# Mutating a minibinder against a protein adenylyltransferase

The target is a protein adenylyltransferase from Eubacteriales.

Target sequence: MDKVYCYPDTSVLKNKLDIHDKDQLITAETSLVAVRLYQLQKNPIRGSFDYDHLRHIHHYIFQDLYSWAEKTRTVNIAKTNLFCLVQFIPGYAESIFPAYYNDCMRAKDCPKEFIHIFTGHYADLNALHPFREGNGRSQREFAREICVKCGYAFDLRHTNHEEILLASIESLDSGSNASLEAIFKKCIKPLS

Starting binder sequence: MKVRVSMEQWAKIHERVKKDKFVEGKYLVFRVKDENGKRQLLKVAVKDGYAYLIGSESLIKEFL

In silico complex, binder last:
């Protein structure tokens, strides 16, 4: 039970709407987040593709719901295995973001190499998981913006939530990015 | 009255109504004033890439 981010004796995240019911919070989040994601697709956050850029994306998506939007989490979190431990987040973030943008830009002229390089960096950011919630949606918008900057569309209509989830678990647990890369081969296409 | 609108239309409506909201059942509900100053409720659910709006006929017509 998370006493920092949740209402007492619940698993419901503290929120700006003072919603204490989990299903009602999901309802609000679904509707409010959808608007913000649509707006980002039309007018992306401008930035340097560093951690601050990801934080600005997270703030934009979750600003209606969470006062902790954009803030690095102060509790450890897990799916099947732990994500980056809180004490290591600053150092890991400093190491992964510069490589992500620069390596993707260097590989952009060869789609096969771009997708391979991009997949590895996507997996590294997934393992970082720096926010209490909303990491997937923020990471995917960040990833979409990297792709567009490099001349690629990032079209998630060629996959679904379950496929991405299972591939992400495989990556985190085993270190194999094969399933993620297969998904991204379907989703990443040259813009022109 | 219940209508389905695109996410583009919903994003525009949201900018007009976003301040005063709560949740009731399966809906995000906005407290709005219509063109005559009357207090009304606009209920919204987002599903499958569309927004479903529920409200009085006069209020819905203001947005369409």
């Amino acid at each position: 039970m998370d006493k920092v981010y949740c209402y007492p004796d619940t698993s419901v995240l503290k929120n700006k709407l003072d919603i204490h019911d989990k299903d009602q919070l999901i309802t609000a989040e679904t509707s409010l987040v959808a608007v913000r994601l649509y707006q980002l697709q039309k007018n992306p956050i401008r930035g340097s593709f560093d951690y601050d850029h990801l934080r600005h994306i997270h703030h934009y998506i979750f600003q209606d719901l969470y006062s902790w939007a954009e803030k690095t989490r102060t509790v450890n979190i897990a799916k099947t295995n732990l994500f980056c431990l809180v004490q290591f987040i600053p150092g890991y973030a400093e190491s992964i973001f510069p490589a992500y943008y620069n390596d993707c830009m260097r590989a952009k002229d060869c789609p096969k190499e771009f997708i391979h390089i991009f997949t590895g960096h996507y997996a590294d950011l997934n393992a970082l998981h720096p926010f209490r919630e909303g990491n997937g949606r923020s990471q995917r918008e960040f990833a979409r913006e990297i792709c567009v900057k490099c001349g690629y569309a990032f079209d998630l209509r060629h996959t679904n939530h379950e496929e991405i989830l299972l591939a992400s678990i495989e990556s985190l647990d085993s270190g194999s990015n094969a399933s993620l890369e297969a998904i991204f081969k379907k989703c990443i296409k040259p813009l022109s | 009255m219940k209508v389905r609108v695109s996410m583009e239309q919903w994003a525009k409506i949201h900018e007009r109504v976003k301040k005063d909201k709560f949740v009731e059942g399966k809906y995000l509900v906005f407290r709005v004033k219509d063109e005559n100053g009357k207090r009304q409720l606009l209920k919204v659910a987002v599903k499958d890439g569309y927004a479903y709006l529920i409200g009085s006929e006069s209020l819905i017509k203001e947005f369409l």

All structures and outcomes here are computed predictions, plausible but untested by experiment.

## 1. Leu28→Lys

Does Leu28→Lys reduce the binder's predicted affinity?

Result: Yes, it reduces it. Leu28, on the binder's third strand, rests against target Ser31 and Leu32, whereas the lysine mutant has no reliable docked position. A charge is probably costly in this largely nonpolar contact.

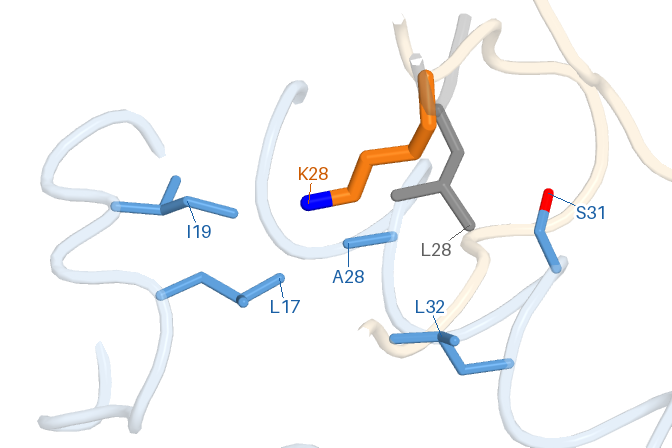
Leu28→Lys, overlaid on the earlier pose, with the old side chain gray, the new one orange, and target residues including Ser31 and Leu32 blue. Throughout, dashed lines are the polar contacts of just the one model drawn; the discussion ignores those that don't recur across predictions.

## 2. Leu28→Ser

If you tried Leu28→Ser, what would you expect for predicted binding?

Result: A decline. Again the model cannot place the binder with confidence. Serine is uncharged but small and polar, which suggests that covering target Ser31 and Leu32 takes a sizeable nonpolar side chain.

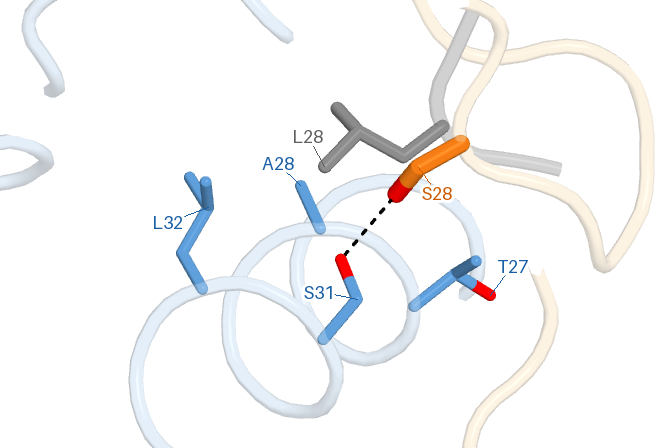
Leu28→Ser near target Ala28, Ser31 and Leu32.

## 3. Val46→Thr

After Val46→Thr, is the binder predicted to attach better?

Result: No, about as before. On the binder's fourth strand, either residue touches target Ser31. Threonine has nearly valine's shape, and its hydroxyl finds no hydrogen bond to the target. Valine stays.

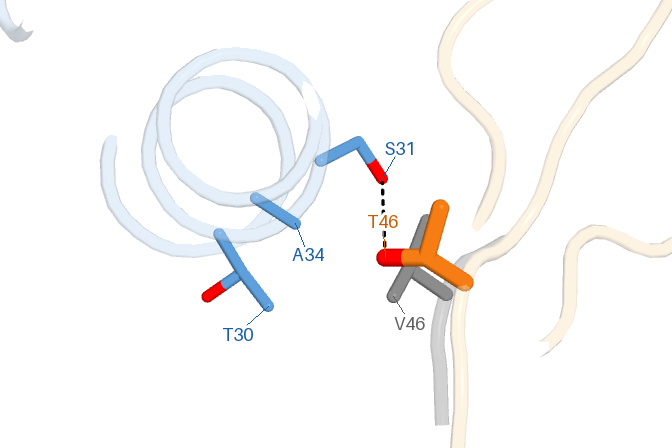
Val46→Thr beside target Thr30, Ser31 and Ala34.

## 4. Trp10→Tyr

Up, down or flat: how does Trp10→Tyr affect predicted binding?

Result: Up, and this mutant becomes the incumbent. Trp10, in the binder's first helix, leans on target Val35. Tyrosine keeps that contact and adds a hydrogen bond to target Ser31, so the gain plausibly comes from pairing an aromatic ring with a well-placed hydroxyl.

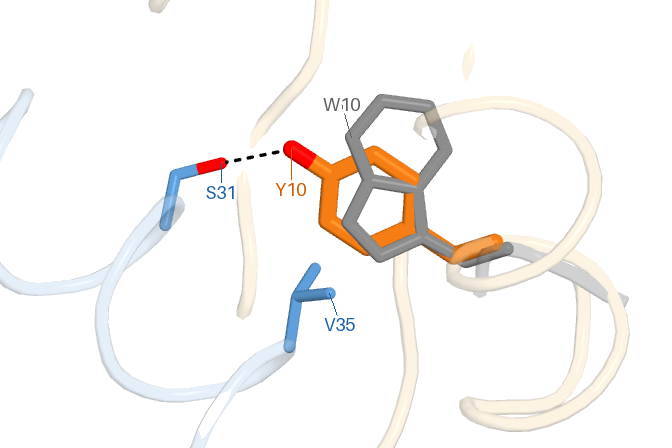
Trp10→Tyr with target Ser31 and Val35.

## 5. Glu8→Asn

Is predicted binding gained or reduced with Glu8→Asn?

Result: Reduced. In the incumbent's first helix, Glu8 lies against target Tyr38. Asparagine keeps the contact and even adds a hydrogen bond to that tyrosine, so the contacts do not explain the loss. Its weaker preference for helices may contribute.

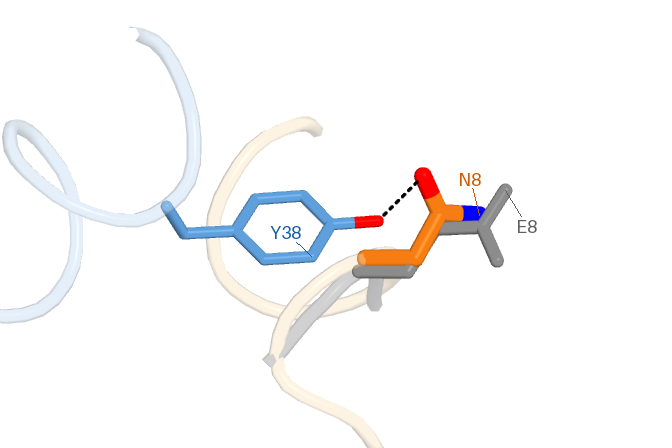
Glu8→Asn next to target Tyr38.

## 6. Arg39→Glu

In predicted binding, is Arg39→Glu an improvement or a regression over the incumbent?

Result: Neither; it performs on par. This fourth-strand position makes no lasting contact with the target as either residue, which is probably why reversing its charge matters little. Arginine stays.

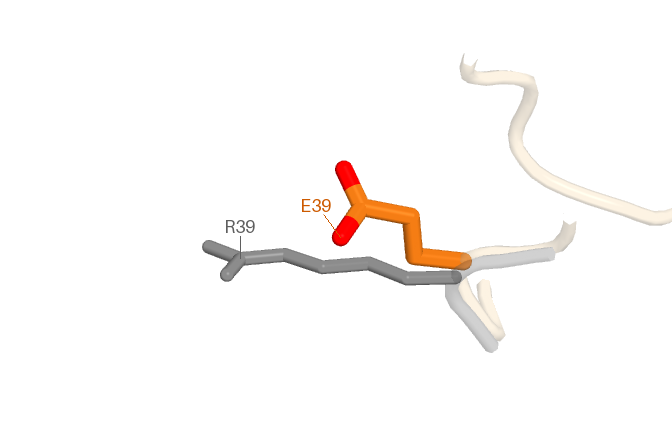
Arg39→Glu, with no target residue close enough to be drawn.

## 7. Val23→Tyr

Does Val23→Tyr lower the binder's computed affinity?

Result: Yes, sharply. Val23, on the binder's second strand, nestles among target Ile19, Gln24, Thr27 and Ala28. With tyrosine, no dependable binding mode emerges. The ring is probably too large for a niche that suits valine.

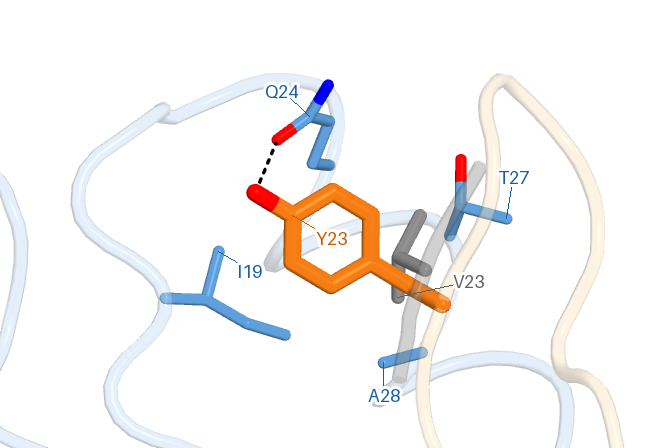
Val23→Tyr among target Ile19, Gln24, Thr27 and Ala28.

## 8. Lys21→Ala

What would you anticipate for modelled binding after Lys21→Ala?

Result: Essentially no change. Lys21, also on the second strand, lies along target Leu17 and Leu32. Alanine only grazes Leu17, and binder Val23 loses touch with target Ile19. These contacts appear dispensable in this design, but lysine is retained.

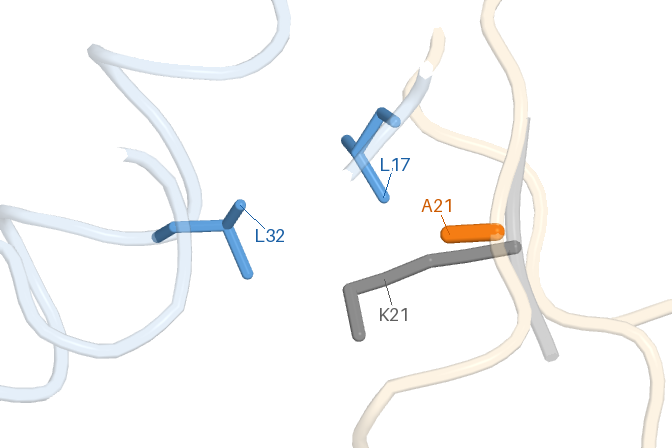
Lys21→Ala near target Leu17 and Leu32.

## 9. His14→Phe

With His14→Phe, is the binder expected to attach better than before?

Result: Yes, much better, making this the new incumbent. His14, in the first helix, touches only target Val35, while phenylalanine also reaches Leu32 and Arg36. A fully nonpolar ring likely suits the surface formed by leucine, valine and the arginine's hydrocarbon stem.

Elsewhere, binder Lys21 forms a salt bridge with target Asp64, and the hydrogen bond from binder Tyr10 moves to the backbone of target Ser31.

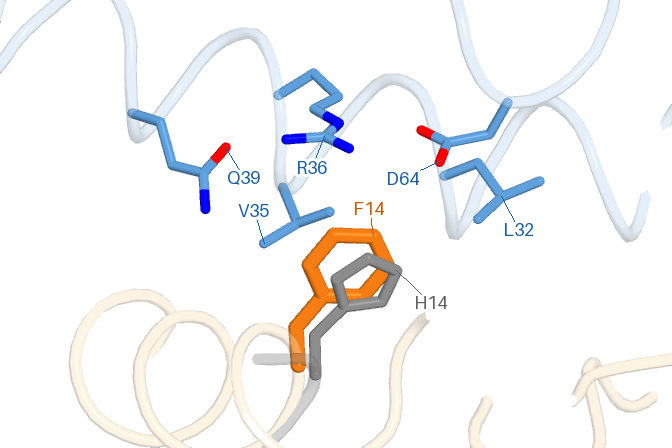
His14→Phe with target Leu32, Val35 and Arg36.

## 10. Met7→Ile, Gly25→Asp and Gly55→Ala

Does predicted binding go up, go down or stay flat with Met7→Ile, Gly25→Asp and Gly55→Ala together?

Result: Up, and all three mutations pass into the new incumbent. In the first helix, Ile7 keeps methionine's contacts with target Ala34 and Tyr38 but gives up Val35. In a binder loop, Gly25 brushes target Gln24 and Thr27, and Asp25 brushes only Gln24. Position 55, on the fifth strand, has no persistent target contact either way.

Binder Val46 also gains a contact with target Thr30. The contacts offer no clear explanation, and no single mutation can be credited.

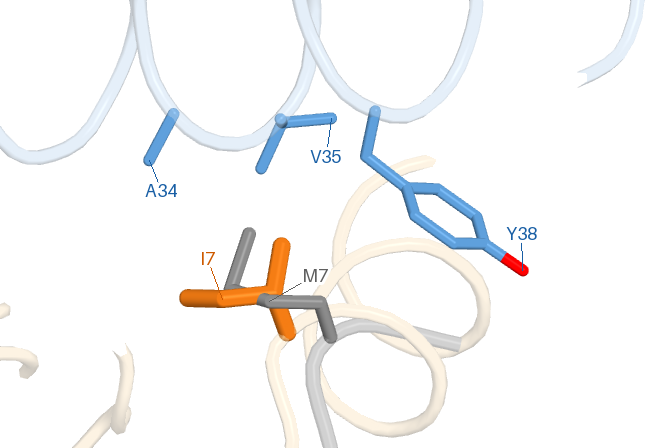
Met7→Ile beside target Ala34, Val35 and Tyr38.

## 11. Asp25→Gly

Does the reversion Asp25→Gly gain or lose predicted binding?

Result: Neither; it is about unchanged. Glycine restores a light touch on target Thr27 alongside Gln24, and binder Tyr10 bonds to the side chain of target Ser31 instead of its backbone. The previous gain therefore seems to rest on Ile7, Ala55 or both. The incumbent keeps Asp25.

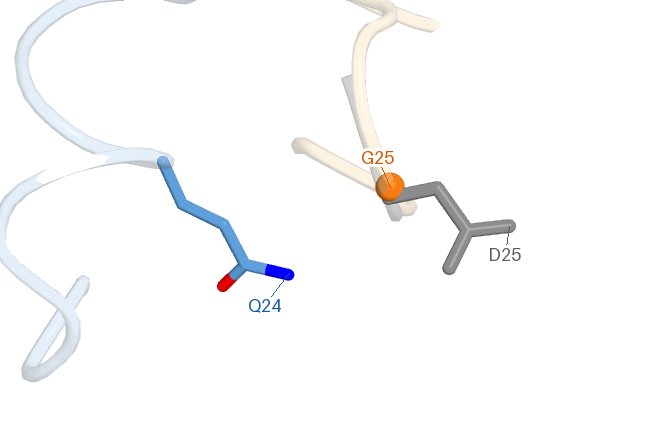
Asp25→Gly near target Gln24.

## 12. Glu8→Leu, Glu15→Gln and Lys26→Leu

Is the mutant with Glu8→Leu, Glu15→Gln and Lys26→Leu a predicted improvement or regression?

Result: A large regression. In the incumbent, Glu8 meets target Tyr38, Glu15 in the same helix forms a salt bridge with target Arg36 and a hydrogen bond to Gln39, and the loop residue Lys26 skims target Thr27.

The mutant docks differently: Leu8 meets target Ile19, Gln15 meets Thr27, and Leu26 meets Gln39. Losing the salt bridge could unsettle the original orientation, as could the new greasy side chains, but their effects cannot be separated.

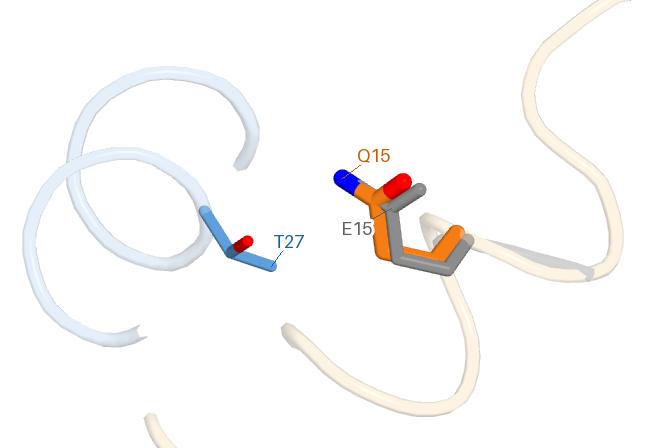
Glu15→Gln with target Thr27, the earlier binder overlaid on the mutant's pose.

## 13. Tyr10→Ile

Does Tyr10→Ile weaken the binder's predicted affinity?

Result: Yes, greatly. Tyr10 touches target Val35 and hydrogen-bonds to the Ser31 backbone, whereas the isoleucine mutant cannot be docked convincingly. Tryptophan supported docking without that bond, so losing the ring's bulk and reach probably matters as well as losing the hydroxyl.

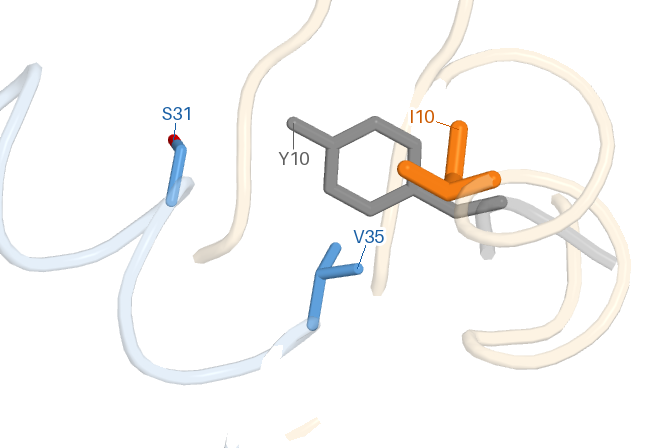
Tyr10→Ile with target Ser31 and Val35.

## 14. Leu28→Met

If you made Leu28→Met, what predicted effect on binding would you expect?

Result: Essentially none, so leucine stays. Methionine keeps the contacts with target Ser31 and Leu32 and adds Ala28. Meanwhile, binder Val46 loses target Ala34, and the bond from binder Tyr10 shifts to the side chain of target Ser31. Taken with lysine and serine, this suggests position 28 needs nonpolar bulk more than an exact shape.

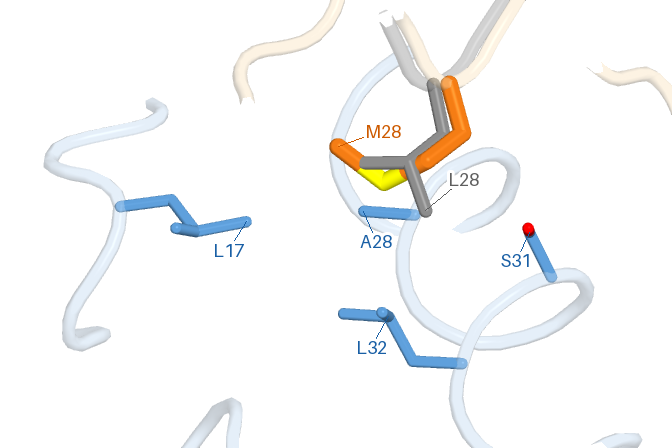
Leu28→Met near target Ala28, Ser31 and Leu32.

## 15. Lys21→Ile

After Lys21→Ile, does the modelled binder attach better?

Result: No, it attaches less well. Lysine's firm contacts with target Leu17 and Leu32 become glancing ones, though binder Leu28 gains target Ala28. Alanine shed contacts harmlessly in an earlier design, so lost packing is an incomplete explanation. Branched isoleucine may fit awkwardly, or lysine may matter more since Phe14 arrived.

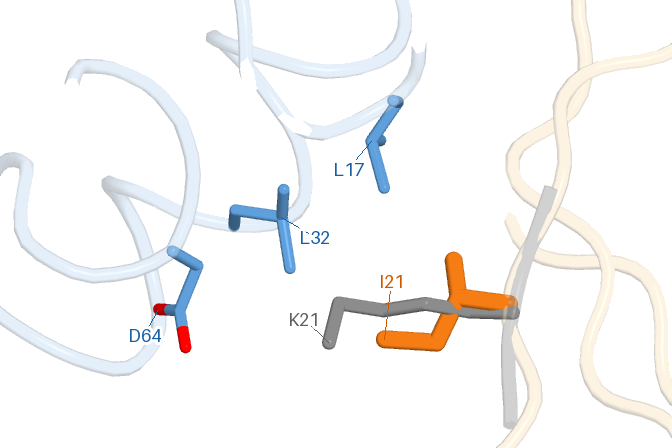
Lys21→Ile near target Leu17, Leu32 and Asp64.

## 16. Ala45→Ser

Up, down or flat: what does Ala45→Ser do to computed binding?

Result: Flat, and alanine stays. Either residue at this fourth-strand position only just reaches target Ser31, and the added hydroxyl makes no hydrogen bond to the target.

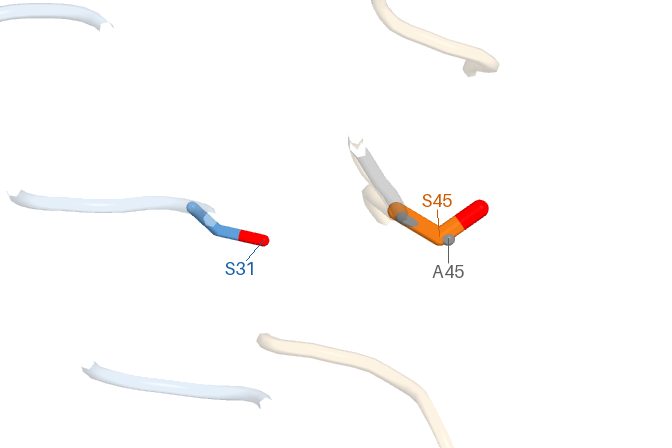
Ala45→Ser beside target Ser31.

## The final design

The best design is the mutant from trial 10, carrying Met7→Ile, Trp10→Tyr, His14→Phe, Gly25→Asp and Gly55→Ala. It is predicted to bind far better than the starting binder, with a confidently modelled interface.

Final binder sequence: MKVRVSIEQYAKIFERVKKDKFVEDKYLVFRVKDENGKRQLLKVAVKDGYAYLIASESLIKEFL

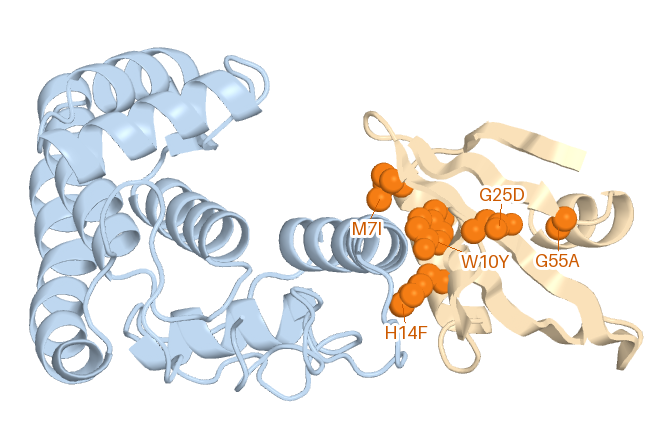
The final complex, with the target pale blue, the binder pale orange, and side chains that differ from the start as orange spheres.

## What this target wants from a binder

The predictions favor nonpolar coverage of the target's helical surface around Ser31, Leu32, Val35 and Tyr38. On the binder's first helix, they favor phenylalanine at 14 and tyrosine at 10, whose hydroxyl reaches target Ser31. Binder Ile7, Glu8 and Ala11 gather around target Tyr38. Binder Glu15 pairs with target Arg36 and Gln39 and looks worth keeping, though it was never changed alone.

On the binder's strands, the predictions favor compact valine at 23, leucine or methionine at 28, and lysine at 21, where alanine was tolerated in an earlier design. Valine or threonine serves at 46, and positions 25, 39 and 45 appear permissive.

They disfavor lysine or serine at 28, tyrosine at 23, isoleucine at 10 or 21, asparagine at 8, and the combination of Leu8, Gln15 and Leu26.